# Mutations of a minibinder against a DUF2237 domain-containing protein

Target, a DUF2237 domain-containing protein: MEKNVLDTELQICSNRPRTGFYRDGLCRAGDDDLGTHTVCAVVTEEFLEYTRDRGNDLISARPEYDFPGLRPGDRWCLCALRWEEARLAGKAPLIVLEATHQRTLELVDYAELIQYAWRGSLRRPE

Starting binder: NLLPGESPEERKRRILIPVKAAIIEALKEKKERQKNGDDTKEIDKRLDELLDEFFSIQDKLQPQ

Modelled complex:
């Protein structure tokens, strides 16, 4: 059972678009995923433009890699270092903590990561 | 160069490990400097260079 950064069961990030390095909707960690595509982010126009300008074009579809191209509001399992690059520049999107794999904590402290929590991750009713 | 029985992809993975480790150490150093109120310009430049190196290798191996 894979765990999220809250130490609970890793939840689906997105099936539409179908995301994850293994295209199974989960931001799973795997030894063959060198990009560590563990961060379930709700991408914004600002992030998409920033990361494209850094050489990471997530807007254009790449059918040869089963990549549909992203629009603002889509959820996607991002390479953790691309997310961190954006965070250092003040351009990082919010993240779905329940769908973000706990191995993300190898790169980003929990206290910093939780500051980017998507509202549903932190606003659960009692 | 390739190690015996190593694919080109396995070689790139092997090369990426130390680059990723250096990025992690640089992020830790930046956080410590920020905590102490120290300048981070040198570490920011190093991080940019390490991230560019990492992505130039990783993108060729495993596009998004």
């Amino acid at each position: 059972m894979e765990k999220n950064v809250l130490d609970t069961e890793l939840q689906i990030c997105s099936n539409r678009p179908r995301t994850g390095f293994y295209r199974d909707g989960l931001c799973r960690a795997g030894d063959d995923d060198l990009g560590t595509h563990t961060v379930c982010a709700v991408v914004t126009e600002e992030f998409l433009e920033y990361t494209r300008d850094r050489g990471n074009d997530l807007i254009s579809a790449r059918p040869e890699y089963d990549f549909p191209g992203l629009r603002p509001g889509d959820r996607w399992c991002l390479c953790a270092l691309r997310w961190e690059e954006a965070r250092l520049a003040g351009k990082a999107p919010l993240i779905v903590l329940e769908a973000t794999h706990q191995r993300t904590l190898e790169l980003v402290d929990y206290a910093e990561l939780i500051q980017y929590a998507w509202r549903g991750s932190l606003r659960r009713p009692e | 160069n390739l190690l015996p029985g190593e694919s080109p992809e396995e070689r790139k993975r092997r090369i990426l490990i130390p680059v990723k480790a250096a990025i992690i150490e640089a992020l830790k150093e930046k956080k410590e400097r920020q905590k102490n109120g120290d300048d981070t310009k040198e570490i920011d430049k190093r991080l940019d260079e390490l991230l560019d190196e990492f992505f130039s290798i990783q993108d060729k191996l495993q596009p998004q």

All structures and binding effects described here, however plausible, were computed rather than measured.

(1) Leu61→Pro was likely a setback for predicted binding and was not kept. Binder Leu61, at the end of helix 2, had only grazed target Leu34, and proline made no stable contact. Binder Asp48 gained a salt bridge to target Arg54. Since little direct contact was lost, the cost may have come from proline distorting the end of the helix.

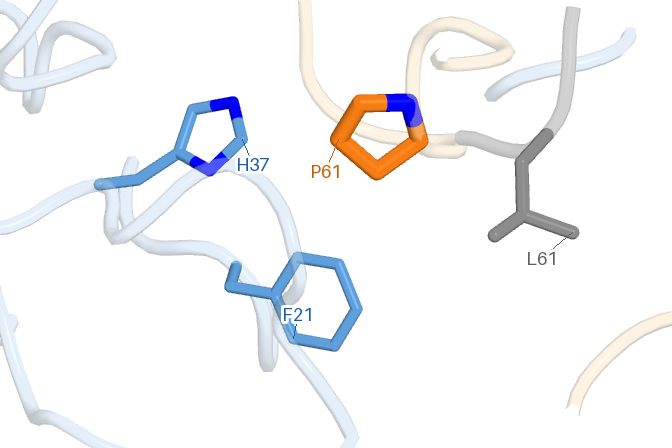
Leu61→Pro near target Phe21 and His37, with the old binder laid onto the new pose (old side chain gray, new side chain orange, target residues blue). These views use one predicted model apiece and draw its polar contacts as dashes; the text follows the consensus of the predictions, so the two can differ.

(2) Once Leu51→Phe + Gln64→Asn was introduced, the predicted interaction with the target was strengthened. In binder helix 2, Phe51 retained leucine's packing against target Leu81 and Glu85 and also reached Leu88. At the binder's C terminus, Asn64 kept the hydrogen bond to target His37 and packed against that residue instead of Leu58. Broader hydrophobic coverage by the ring was a plausible cause, although neither mutation was tested alone. This mutant became the best design so far.

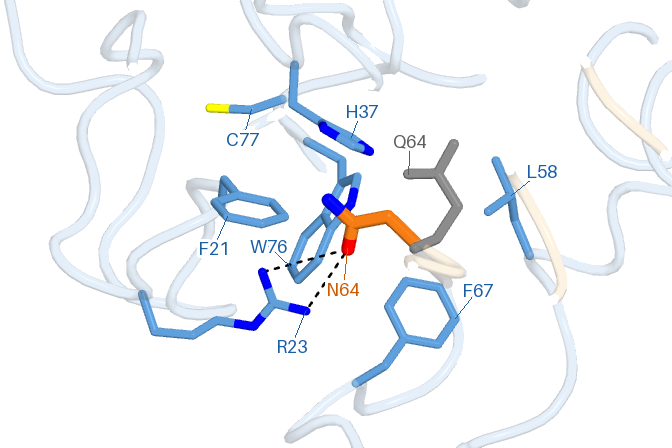
Gln64→Asn among target residues including Phe21, His37 and Leu58.

(3) When Phe51→Ile + Phe55→Trp was assessed, the binder was predicted to fall far short of the best design so far. The two helix 2 phenylalanines had together covered target Leu81, Arg82, Glu85 and Leu88. The mutant could not be placed reliably on the target, so its contacts were unknown. A smaller, branched residue beside a bulkier ring may have spoiled the fit, and both phenylalanines were retained.

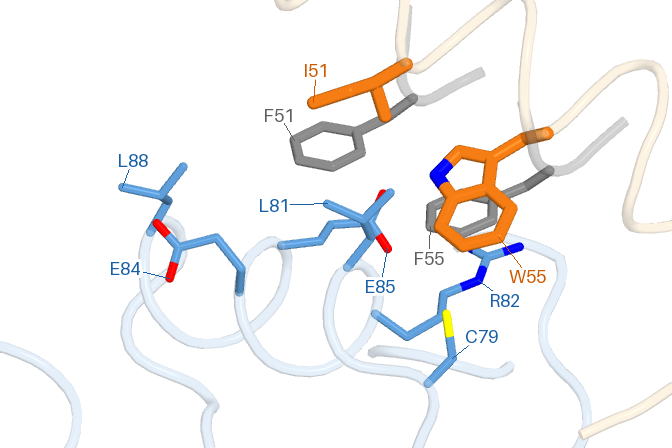
Phe51→Ile + Phe55→Trp with target residues including Leu81, Arg82, Glu85 and Leu88.

(4) The Gln62→Met mutant was predicted to bind about as strongly as the best design so far and was not adopted. In the binder's tail, Gln62 had rested against target Phe21 and Leu34 and hydrogen-bonded to the backbone of Asp32 and Leu34. Methionine merely brushed Phe21. An unfavorable approach of binder Asp52 to target Glu85 also disappeared, perhaps offsetting the loss.

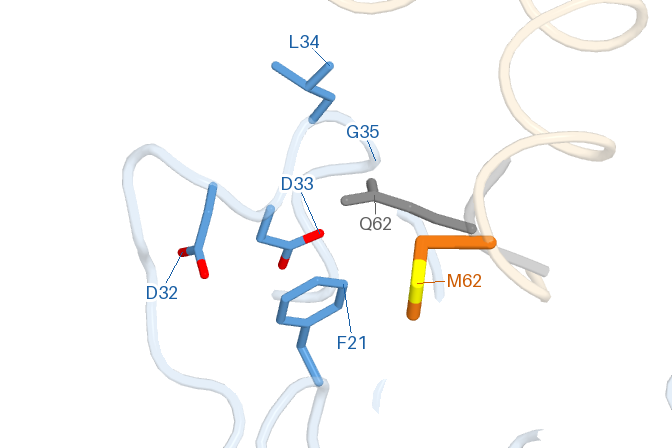
Gln62→Met beside target Phe21 and the Asp32–Gly35 segment.

(5) Leu27→Lys was annotated as enhancing predicted affinity and was carried forward. In binder helix 1, Leu27 had lain against target Glu84. Lysine preserved that packing and added a salt bridge to Glu84 and a hydrogen bond to the backbone of target Leu107. Its long aliphatic stem and charged tip apparently suited this acidic site, despite the proximity of target Arg87 and the loss of a hydrogen bond from binder Lys20 to target Thr36.

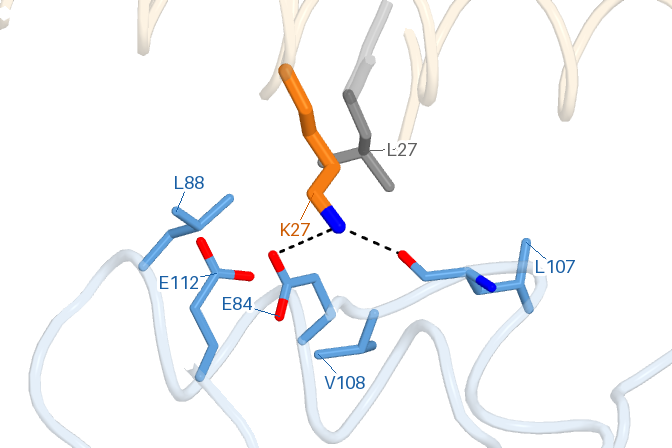
Leu27→Lys with target Glu84, Leu88, Leu107, Val108 and Glu112.

(6) Glu9→Asp + Arg13→Asp was likely a step backward in modelled binding and was discarded. In binder helix 1, Arg13 had hydrogen-bonded to the backbone of target Asp31 and packed against Leu34, whereas Asp13 scarcely reached either. Binder position 9, previously without a stable contact, only skimmed target Asp32 and Leu34. Replacing a long cation with a short anion probably suited this acidic loop poorly, though that change was not isolated.

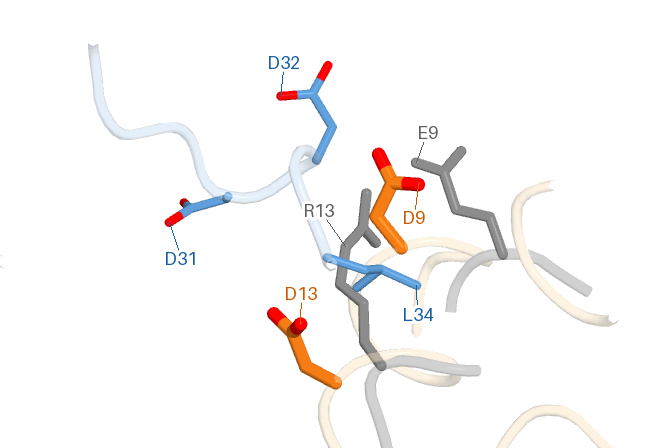
Glu9→Asp + Arg13→Asp near target Asp31, Asp32 and Leu34.

(7) With Lys27→Leu + Lys60→Glu in place, the computed interaction was undermined, and the mutant was dropped. Reverting binder position 27 removed the salt bridge to target Glu84 and the hydrogen bond to Leu107, although binder Lys20 regained its bond to target Thr36. In helix 2, binder position 60 lost a marginal contact with target Tyr65. The result agreed with the benefit of Lys27 in mutant 5, but Glu60 may also have contributed.

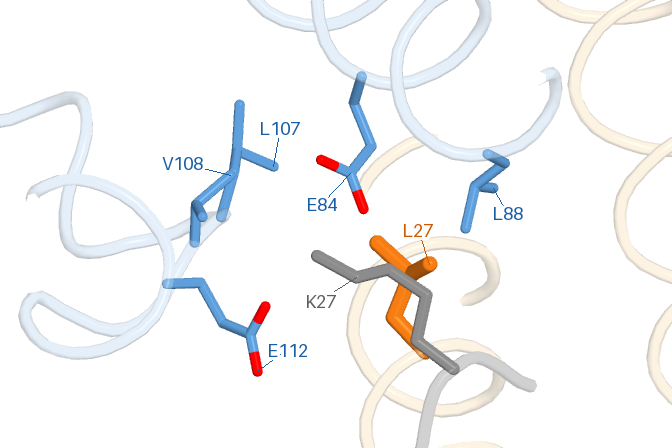
Lys27→Leu with target Glu84, Leu88, Leu107, Val108 and Glu112.

(8) On assessment of Leu16→His, the binder underperformed the best design so far by a large predicted margin, so leucine stayed. Both side chains packed from helix 1 against target Leu34, and binder Leu61 even gained contact with that residue. The contacts alone therefore did not explain the drop. Partly burying a polar imidazole against a hydrophobic side chain may have been costly.

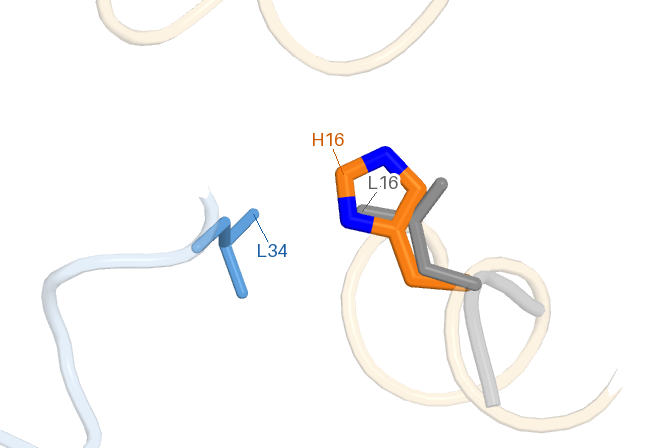
Leu16→His beside target Leu34.

(9) The Lys27→Ala + Lys30→Ala + Gln62→His mutant was expected to bind less strongly and was set aside. In binder helix 1, Ala27 touched target Leu88 but lacked lysine's bonds to Glu84 and Leu107, and Ala30 lost a faint contact with Leu88. Binder His62 packed against target Phe21, as glutamine had. Binder Lys31 also lost its salt bridge to target Asp109. Weaker charge pairing was a plausible cause, though the three effects could not be separated.

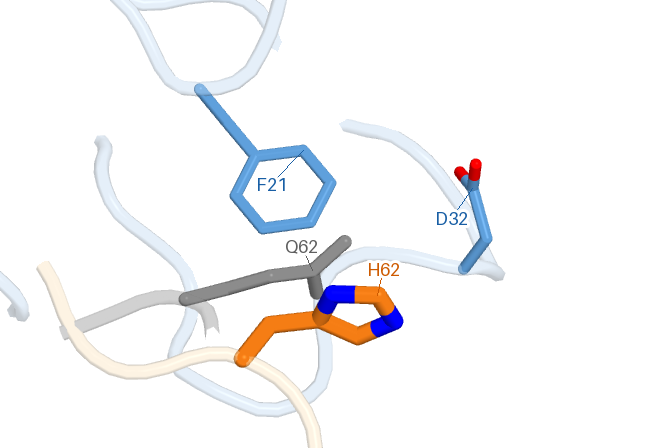
Gln62→His near target Phe21 and Asp32.

(10) Leu16→Ile + Asp48→Ile was classed as affinity-reducing in the prediction and was not retained. Binder Ile16 still packed against target Leu34. In helix 2, Asp48 had lightly touched target Arg54, and Ile48 made only glancing contact with Arg54 and Leu88. These contacts offered no clear explanation, although altered branching at position 16 or removal of an acid near Arg54 could have mattered.

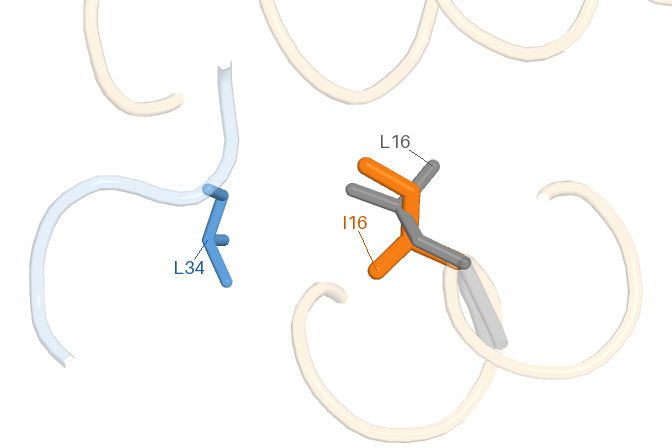
Leu16→Ile beside target Leu34.

(11) Lys12→Glu + Arg13→Ala + Lys27→Glu was likely a loss for predicted affinity, and none of these helix 1 mutations was kept. Binder Glu12 lost a slight contact with target Leu34, while Ala13 still packed there but gave up the hydrogen bond to Asp31. Binder Glu27 set a negative charge against target Glu84, replacing lysine's bonds to Glu84 and Leu107. The salt bridge from binder Lys31 to target Glu112 also vanished. A more acidic helix probably matched this acidic surface poorly.

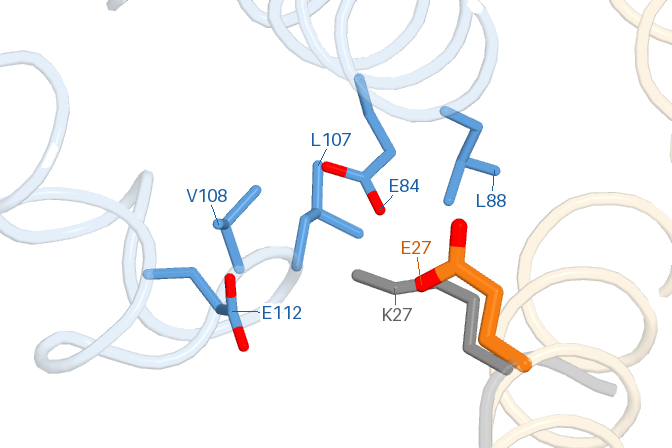
Lys27→Glu with target Glu84, Leu88, Leu107, Val108 and Glu112.

(12) After Ile17→Lys + Asp52→Lys was introduced, the modelled interaction remained about as strong as in the best design so far, which was left unchanged. Binder position 17, in helix 1, made no lasting contact in either form. In helix 2, Lys52 exchanged a salt bridge with target Arg54 for a like-charge approach, but removed an acid from beside target Glu85. Binder Asp48 took over the bridge to Arg54, which may have compensated.

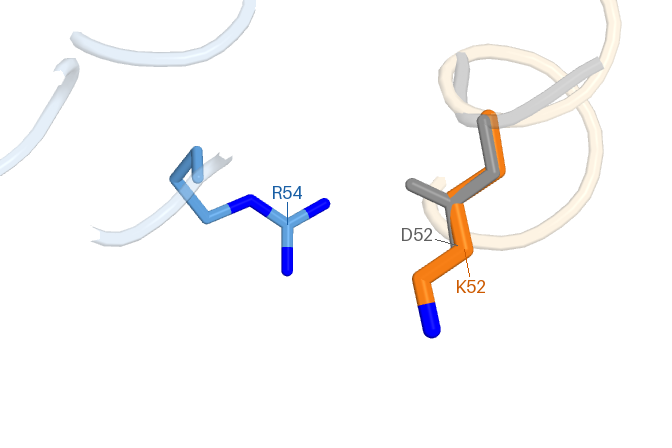
Asp52→Lys beside target Arg54.

(13) Ser56→Lys + Lys60→Glu was assessed, and the binder trailed the best design so far in predicted binding. Neither new helix 2 residue contacted the target steadily, and only the marginal contact of binder Lys60 with target Tyr65 was lost. The contacts did not account for the decline. Glu60 had also appeared in mutant 7 but was never tested alone. Both mutations were discarded.

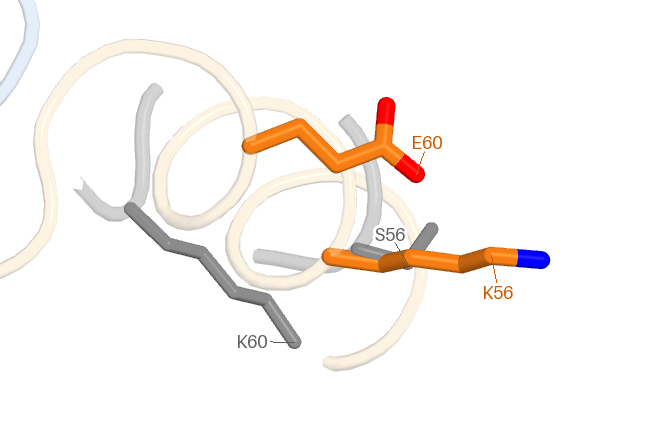
Ser56→Lys + Lys60→Glu, with the old binder laid onto the new pose and no target residue near enough to draw.

(14) The Lys12→Leu + Lys20→Arg + Ile24→Leu mutant was predicted to bind more strongly and became the best design so far. In binder helix 1, Lys20 had only skirted target Leu34 and Thr36, whereas Arg20 formed a salt bridge with Glu106 and packed against Leu107. Binder Leu24 kept isoleucine's contact with Leu107, and Leu12 lost lysine's light touch on Leu34. Elsewhere, binder Arg13 lost its hydrogen bond to target Asp31, while binder Leu61 gained packing against Leu34. Arginine's longer reach offered a plausible explanation, but its contribution was not isolated.

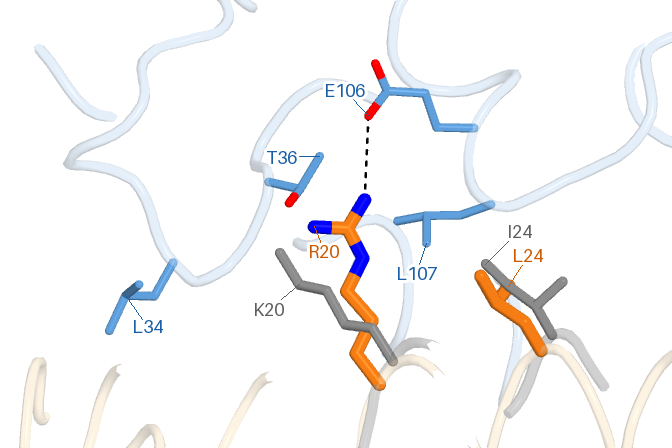
Lys20→Arg + Ile24→Leu with target Leu34, Thr36, Glu106 and Leu107.

(15) Phe54→Tyr was annotated as roughly neutral for computed affinity and was not adopted. Either ring packed from binder helix 2 against target Leu81, suggesting that the hydroxyl was tolerated but added little. New contacts from binder Lys30 and Leu47 to target Leu88 brought no evident advantage.

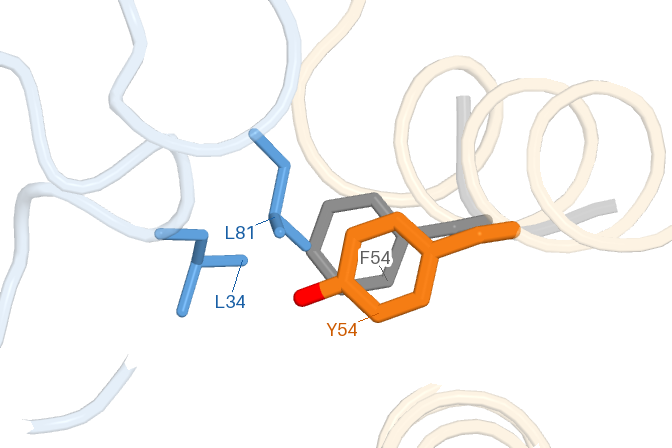
Phe54→Tyr near target Leu34 and Leu81.

(16) Arg11→Tyr + Asp52→Lys likely made little difference to predicted binding and was not kept. Binder position 11, in helix 1, had no stable target contact before or after. As in mutant 12, Lys52 placed a positive charge near target Arg54 while binder Asp48 assumed the salt bridge, again suggesting that either acid could serve.

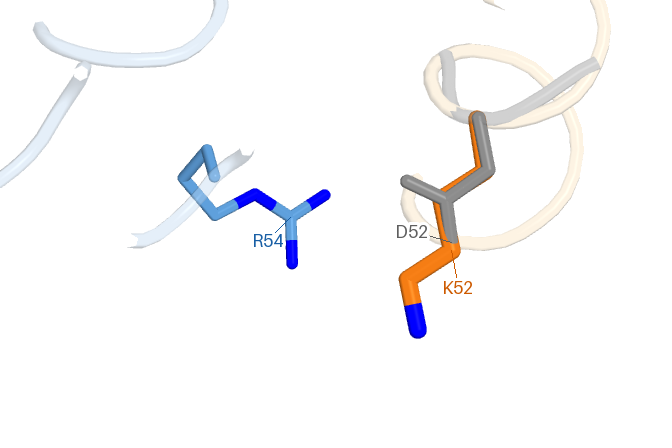
Asp52→Lys next to target Arg54.

The best design overall carried Lys12→Leu + Lys20→Arg + Ile24→Leu + Leu27→Lys + Leu51→Phe + Gln64→Asn. It was predicted to bind far better than the starting binder, and its interface was modelled with confidence.

Final binder: NLLPGESPEERLRRILIPVRAAILEAKKEKKERQKNGDDTKEIDKRLDELFDEFFSIQDKLQPN

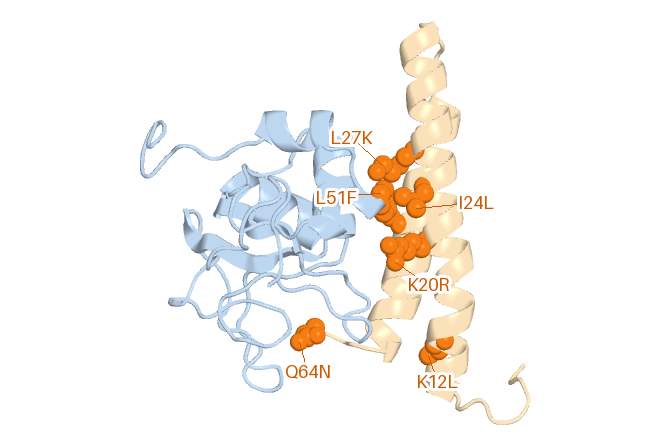
The whole final complex, with the target pale blue, the binder pale orange and side chains that differ from the start shown as orange spheres.

The predictions favored a hydrophobic center flanked by long, positively charged side chains. Binder Ile23, Phe51, Phe54 and Phe55 gathered around target Leu81, with Phe51 extending to Leu88, while binder Leu24 met target Leu107. Along helix 1, binder Arg20 paired with target Glu106, Lys27 with Glu84, and Lys31 with Asp109 and Glu112. Of these, only Lys27 was shown to help on its own. Leucine was preferred at binder position 16, near target Leu34, although it was not among the final design's steady contacts. The binder tolerated Tyr54, Met62 and, with Asp48 available to pair with target Arg54, Lys52.

The predictions argued most strongly against histidine at binder position 16 and the combination of Ile51 with Trp55. They also disfavored proline at position 61 and, on the evidence of combined mutations, removal of Lys27, acidic residues facing the target's acidic patches from positions 13 and 27, and possibly glutamate at position 60.